Editing an antibody Fv against a Bacteroidota cupin

The target is a cupin type-2 domain-containing protein from Bacteroidota, possibly a single domain of it: MSSNSFLRLKEDILEKELVPGFNARLIHTDEVTIGHVQAQKGSVLPEHQHPHQQVTNVISGKLSMTVDGKTKICEAGDAVVIPGNTPHSAEALTDCYLIDVFHPVREDYK

The starting Fv, numbered sequentially along each chain, was: VH: QVQLVQSGAEVKKPGSSVKVSCKTSGGSFDDSRHNWVRQAPGQGPEWMGRVLPEYDIRNYAQKFQGRITITADKSTSTAYMELSSLTSEDTAIYYCARNHLSGSPSTLYYWGQGTLVTVSS VL: QSVLTQPPSASGTPGQRVTISCSGSSSFKGGIGVNWYQHLPGTAPKLLMSSSNSRPSGVPARFSGSKSGTSASLAISGLRSEDEADYYCASFSDSPYALVFGGGTKLTVL

Predicted complex (target, then binder):
């Protein structure tokens, strides 16, 4: 009832730096976190893991994704499914725009 | 199989520059990351920087910013590292290290034999 | 600045199990993913372990790796005299893109 259903990301949501070169505008619901991520060419998101399952959708650019030791170069239209507690990392080979979906909510991002 | 062969040892005076070469054979040159790592006596290895020729990406460790240039020549399959304004603290063995873009950027799978650079006044 | 800390030395006798630790600063989020390198003086370093616990082709099964929190360990079972070497861990920094090495552990086989 009191929540705003309509968001303009640039106006309504502050950008959060995840690591140098990876910046996100985060939308949290009761069930999921959605991150709109801008990745700067040449930046690396170091290997990490979390209990949340994740789907990374590449909207534009070329992103090298490593999941559980396997690496693929992903581009626009590709998606990467990352199960909970699975080691993963990313490298932006170009400027990239990504949509990350997490379940459950990334409370640590709030 | 990938092989990395580096240029020979060098003796340099303080204030000068050194350029170390790393010729690669096997595997694709352009779709690899060409890294440089050095190790001074009594110290752990120190990452200096990298180049990804296919994407025109260069990253340098903060410590070497302004003194280091890493380049690649695809016609000769050779990567280069140039370090300027040398001091005695730059005396070290310099290694090139490489991995393919199909692998993790953190994994330095192939290494050259090392090039000893001695800086003495 | 991110730092990887290793004990400066370790020792064991042939046939024993030895572990070598690698501790990251508390600023490493999501845990610590490391690579391990074996370095025999006068030779090139050799990749021994990637993504904390993935063993490259040609590395004997007696080498294993693990991680917990901001720490990682390399274990060598069935210790042999040829295992006498320097061992380095390495990981990406969580500051501007940089690969960071530990100070190294000299393993002596008695």
């Amino acid at each position: 009832m009191s929540s705003n259903s309509f968001l303009r990301l640039k106006e309504d949501i502050l950008e959060k730096e995840l690591v140098p070169g990876f910046n996100a505008r985060l939308i949290h619901t009761d069930e999921v976190t959605i991150g709109h991520v801008q990745a700067q060419k040449g930046s690396v998101l170091p290997e990490h893991q979390h209990p949340h399952q994740q789907v990374t959708n590449v909207i534009s650019g070329k992103l090298s994704m490593t999941v559980d030791g396997k690496t693929k170069i992903c581009e626009a239209g590709d998606a990467v499914v990352i199960p909970g507690n699975t080691p993963h990392s990313a490298e932006a080979l170009t400027d990239c725009y990504l949509i990350d979906v997490f379940h459950p909510v990334r409370e640590d991002y709030k | 199989q990938v092989q990395l062969v580096q240029s020979g040892a060098e003796v340099k005076k303080p204030g000068s520059s050194v350029k170390v070469s790393c010729k690669t054979s096997g595997g694709s040159f352009d779709d690899s990351r060409h890294n440089w790592v050095r190790q001074a006596p009594g110290q752990g290895p120190e990452w200096m920087g990298r180049v990804l020729p296919e994407y025109d990406i260069r990253n340098y460790a903060q410590k070497f910013q302004g003194r280091i240039t890493i380049t690649a020549d695809k016609s000769t399959s050779t990567a280069y590292m140039e370090l300027s304004s040398l001091t005695s603290e730059d005396t070290a063995i310099y290694y090139c290290a490489r991995n393919h873009l199909s692998g993790s950027p953190s994994t330095l799978y192939y290494w050259g034999q090392g090039t000893l650079v001695t800086v003495s006044s | 600045q991110s730092v990887l800390t290793q004990p400066p030395s370790a020792s064991g006798t042939p046939g024993q199990r030895v572990t070598i630790s690698c501790s990251g600063s508390s600023s490493f989020k999501g845990g610590i993913g490391v690579n391990w390198y074996q370095h025999l003086p006068g030779t090139a370093p050799k990749l021994l372990m990637s993504s904390s616990n993935s063993r490259p082709s040609g590395v004997p099964a007696r080498f294993s790796g693990s991680k917990s929190g901001t720490s990682a360990s390399l274990a060598i079972s069935g210790l042999r005299s040829e295992d006498e070497a320097d061992y380095y861990c390495a990981s990406f920094s969580d500051s501007p893109y940089a690969l960071v090495f530990g100070g190294g552990t000299k393993l002596t086989v008695l």

All structures and binding effects here are computed estimates that experiments would still have to confirm.

Trial 1, heavy N59->R + P105->L, ranked worse than the starting sequence, which remained the parent. In CDR-H2, R59 kept the asparagine's hydrogen bond to the target's G42 backbone and added some packing there. In CDR-H3, proline had rested against target V44 and E91, whereas leucine reached only V44. The heavy R50 salt bridge to target E91 and the light S51 hydrogen bond to target E47 also disappeared, and these losses probably outweighed the gain.

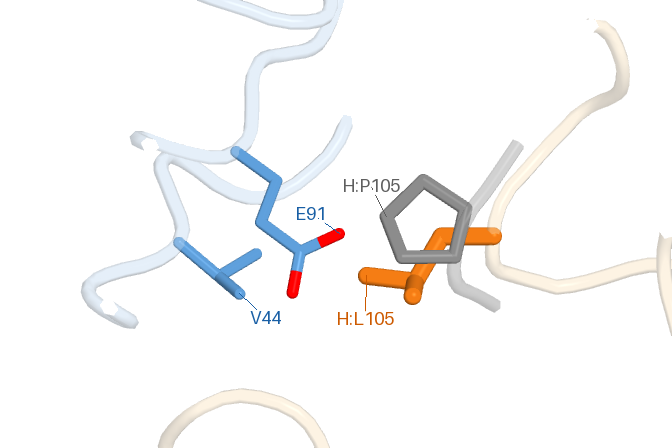
Heavy P105->L beside target V44 and E91, with the old side chain gray, the new one orange and target residues blue. Only one of the repeated predictions is pictured each time, with dashes for its possible hydrogen bonds; the text counts only contacts that most of the models share.

Trial 2, heavy Y55->F + I57->W, ranked far worse. In the parent sequence, these CDR-H2 residues had covered target K41, G42, K62, L93 and T94. The variant could not be placed reliably, so crowding by tryptophan or loss of the tyrosine hydroxyl are only guesses at the cause.

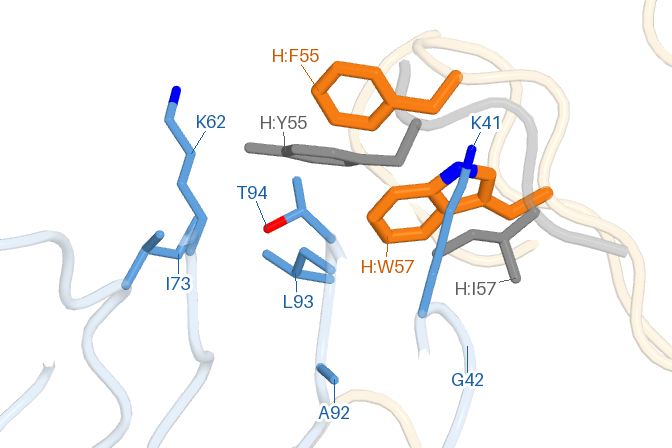
Heavy Y55->F + I57->W, laid onto the parent's pose, near target K41, G42, K62, L93 and T94.

Trial 3, light S93->D + P96->V, gave a much poorer predicted binder, again without a trustworthy structure. These CDR-L3 residues had only grazed target P46 and P20, respectively, which does not explain the drop. Adding charge and removing a proline may have changed the loop's shape.

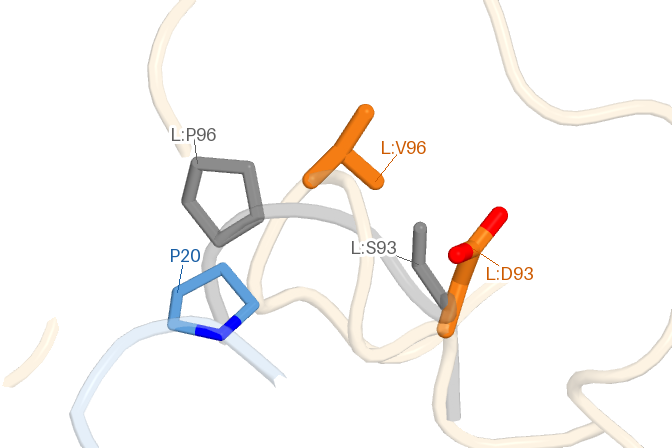
Light S93->D + P96->V, laid onto the parent's pose, near target P20.

Trial 4, light S54->R + D94->A, was predicted to bind more tightly and became the parent sequence. S54 in CDR-L2 had made no lasting contact, but arginine lay against target D68 and G69 and formed a salt bridge with D68. In CDR-L3, D94 had only brushed target P20, while alanine settled against V19 and P46, a nonpolar patch that plausibly suits a methyl group better than a carboxylate. Light S95 also gained packing with target P20, and heavy L101 with target I73. Either edit could have driven the improvement.

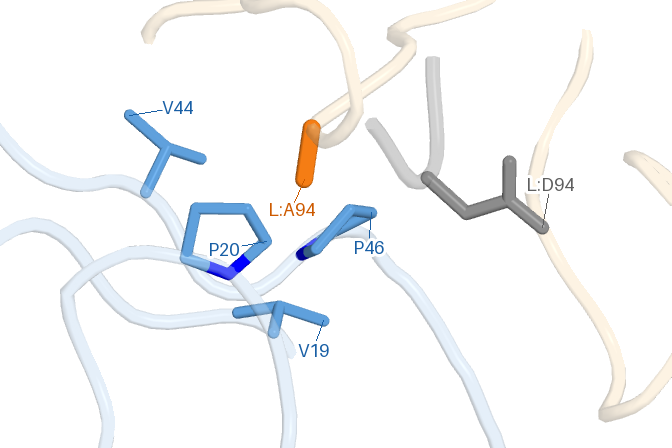
Light D94->A among target V19, P20, V44 and P46.

Trial 5, heavy Y55->F + light I32->Y, was predicted to be very harmful. F55 preserved the tyrosine's backbone hydrogen bond to target K41 and its packing with K62, L93 and T94. In CDR-L1, position 32 went from skimming target E47 and H48 to leaning on P46, and light G30 lost a backbone hydrogen bond with target Q49. A displaced CDR-L1 could be responsible, though Y55->F had now appeared in two poor variants and remained a suspect.

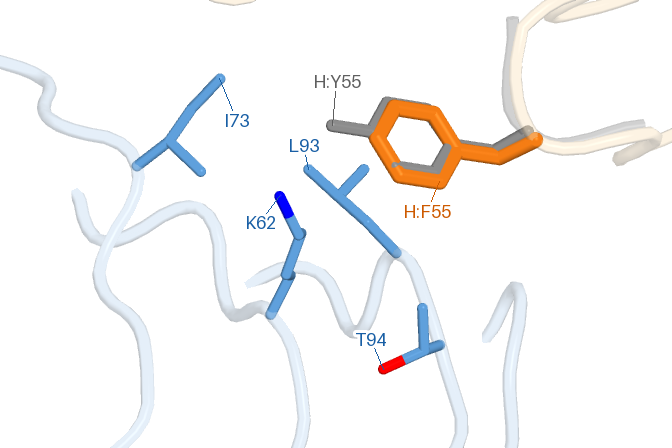
Heavy Y55->F with target K62, I73, L93 and T94.

Trial 6, heavy R50->S + S104->A, ranked far below the parent sequence. Serine in CDR-H2 could not replace the R50 salt bridge to target E91, while A104 in CDR-H3 stayed, like S104, in faint contact around target T66 and T71. Heavy S102 and G103 gained backbone hydrogen bonds to T71, but heavy L101 left target I73 and heavy P105 left V44 and E91. The lost charge pair and the rearranged loop seem the likeliest costs.

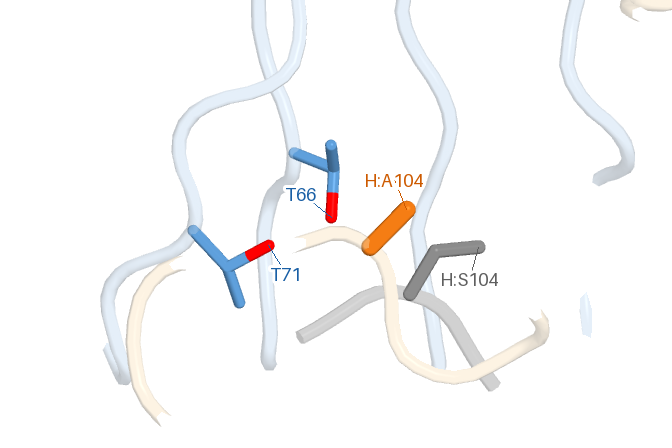
Heavy S104->A next to target T66 and T71.

Trial 7, light G33->R + S95->R, was predicted to be harmless but no help, and was not kept. In CDR-L1, R33 exchanged glycine's backbone hydrogen bond to target E47 for a salt bridge and packing there, plus a hydrogen bond to Q49. R95 in CDR-L3 stayed against target P20 and added a salt bridge to E17. However, light G30 lost its backbone bond with Q49. That loss, with the cost of desolvating and immobilizing long charged side chains, may have cancelled the gains.

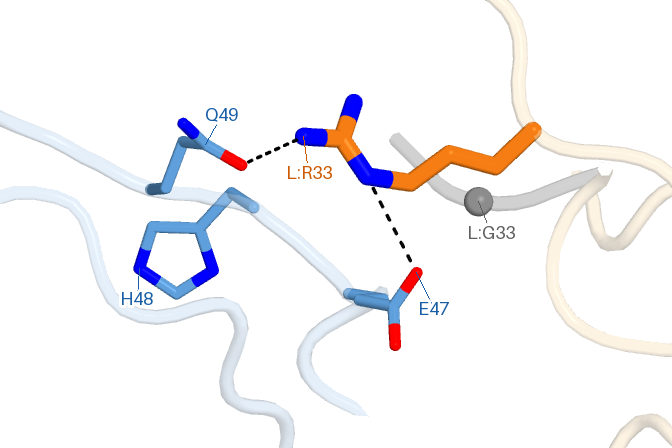
Light G33->R near target E47, H48 and Q49.

Trial 8, light G30->K + R54->Y, was predicted to bind much more weakly. Neither new residue held on to the target. The G30 backbone bond with target Q49 vanished, perhaps because CDR-L1 needed glycine's flexibility, and so did R54's contacts with target D68 and G69. An uncharged tyrosine cannot supply that salt bridge.

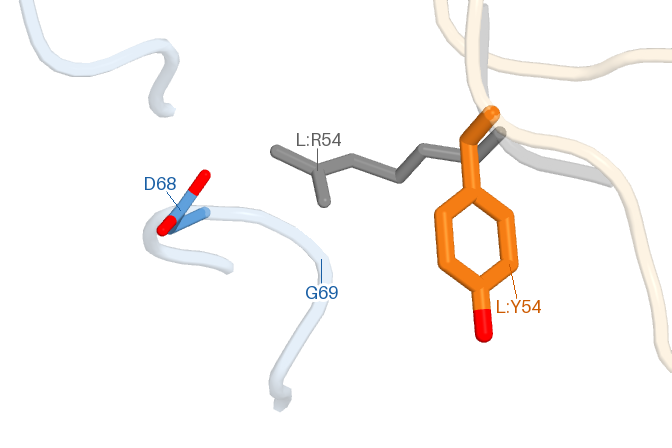
Light R54->Y by target D68 and G69.

Trial 9, heavy R33->Y + I57->R, ranked far worse and yielded no dependable model. R33 in CDR-H1 had formed a salt bridge with target E91, and I57 had fitted against target K41, G42 and L93. Removing the positive charge from an acidic partner while adding one beside a lysine could have hurt at both sites.

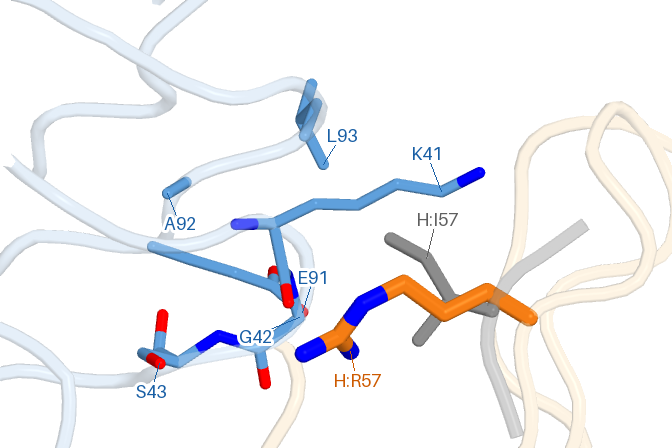
Heavy I57->R, laid onto the parent's pose, near target K41, G42, E91 and L93.

Trial 10, heavy S104->A + light G31->S, ranked better, and both edits entered the parent sequence. Neither explained this directly: A104 still only grazed target T66 and T71, and S31 in CDR-L1 stayed at the fringe of target E47 and H48. Their neighbors shifted, with heavy L101 gaining packing against target L93 and light I32 against E47 and Q49, although light G33 lost its bond to E47. Subtle loop adjustments may have been the benefit. The result also pointed to R50->S as the likelier problem in trial 6.

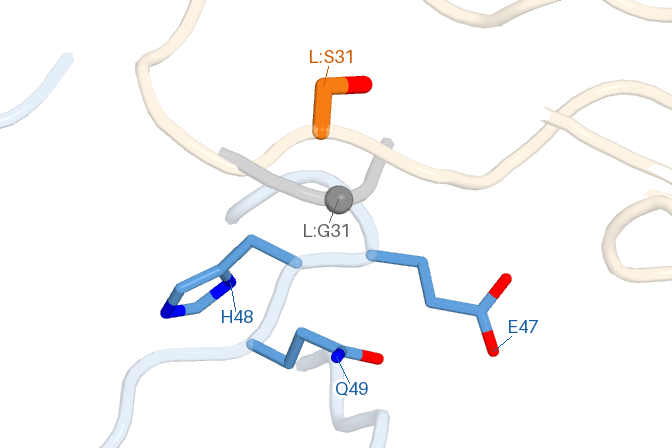
Light G31->S alongside target E47, H48 and Q49.

Trial 11, light S51->N + R54->Y, produced a far poorer predicted binder whose placement was uncertain. Both edits hit CDR-L2 anchors, the S51 hydrogen bond to target E47 and the R54 salt bridge to target D68. Together with trial 8, this suggested that the arginine mattered, though it was never changed alone.

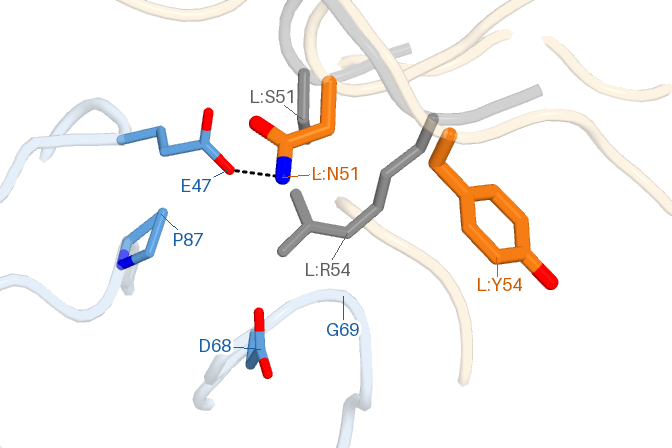
Light S51->N + R54->Y with target E47, D68, G69 and P87.

Trial 12, heavy G103->H + A104->H, was predicted to do considerable harm. H103 remained as marginal to target T71 as glycine had been, while H104 went beyond alanine's faint contacts to press on target T66 and hydrogen-bond to S89. Heavy L101 also gained a backbone bond to target S64. But heavy P105 lost target V44, heavy R50 lost a hydrogen bond to the target's G42 backbone, and light I32 lost Q49. The larger side chains probably pushed CDR-H3 out of its fit.

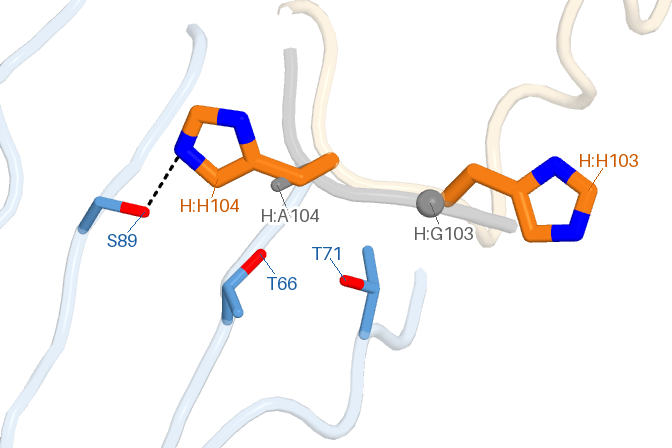
Heavy G103->H + A104->H near target T66, T71 and S89.

Trial 13, heavy R33->K + S102->G, ranked much worse. Lysine kept the salt bridge to target E91, and position 102 still only skimmed target T71. Elsewhere, heavy R50 lost its bond to target G42 and light A94 slipped off target V19. These changes explain the size of the drop poorly, though arginine's broader hydrogen-bonding group or a less flexible CDR-H3 may have been important.

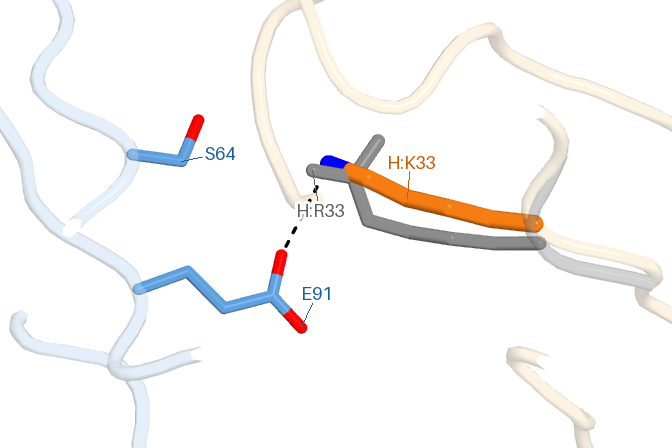
Heavy R33->K with target S64 and E91.

Trial 14, heavy L52->P + A104->L, was predicted to bind far more weakly. Proline in CDR-H2 gave up leucine's slight contact with target E91 and L93, while L104 sat more firmly on target T66 than alanine had. Gains elsewhere, including a heavy L101 backbone bond to target S64, came with lost packing between heavy L101 and target L93, light R54 and target D68, and light A94 and target V19. Bulk at 104 may again have shifted the interface, or proline may have distorted CDR-H2.

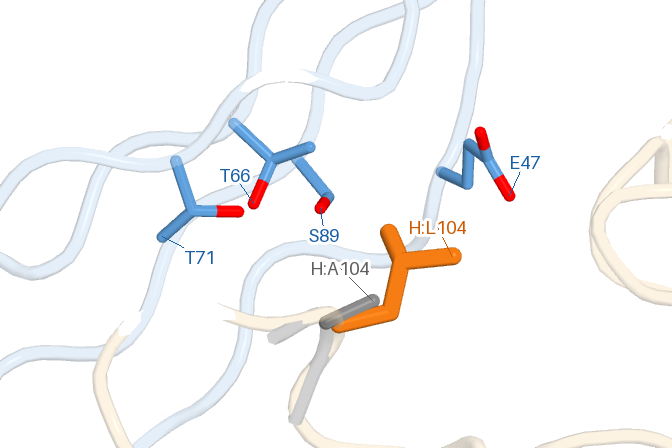
Heavy A104->L near target E47, T66, T71 and S89.

Trial 15, heavy D30->S + light Y97->F, gave a better predicted binder and was carried forward. Position 30 in CDR-H1 stayed clear of the target, and F97 in CDR-L3 lay against target V44 just as tyrosine had. Light G33 regained its backbone bond to target E47, while heavy L101 lost packing with target I73 and L93. The contacts leave the gain unexplained, although shedding a negative charge might suit this acidic target surface.

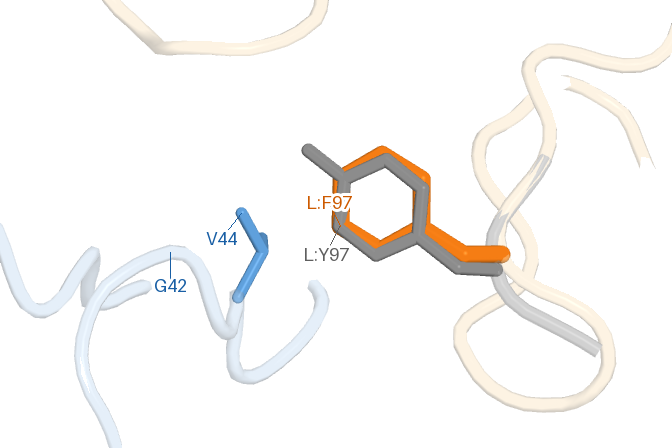
Light Y97->F beside target G42 and V44.

That variant was the best overall, ranking far better than the start, with a confidently predicted interface. It carried heavy D30->S + S104->A and light G31->S + S54->R + D94->A + Y97->F: VH: QVQLVQSGAEVKKPGSSVKVSCKTSGGSFSDSRHNWVRQAPGQGPEWMGRVLPEYDIRNYAQKFQGRITITADKSTSTAYMELSSLTSEDTAIYYCARNHLSGAPSTLYYWGQGTLVTVSS VL: QSVLTQPPSASGTPGQRVTISCSGSSSFKGSIGVNWYQHLPGTAPKLLMSSSNRRPSGVPARFSGSKSGTSASLAISGLRSEDEADYYCASFSASPFALVFGGGTKLTVL

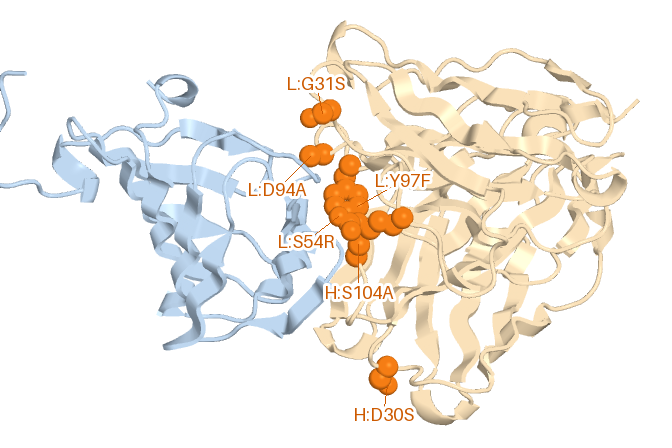
The whole final complex, with the target pale blue, the binder pale orange and side chains that differ from the start as orange spheres.

For this target, the predictions favor arginines at heavy 33 and 50 facing target E91, and at light 54 facing target D68. They favor heavy Y55 and I57 over the target's K41, K62 and L93 patch, and nonpolar side chains at heavy P105 and light F92, A94 and F97 around target V19, V44 and P46. Hydrogen bonds complete the interface, from heavy N59 to target G42, the heavy A104 backbone to target T71, and light S51 and the G33 backbone to target E47.

The predictions argue against replacing those arginines, adding bulk at heavy 57, 103 or 104, or disturbing CDR-L1 near light G30, and extra salt bridges did not guarantee a gain. Since every trial paired its edits, these preferences for individual positions remain inferences.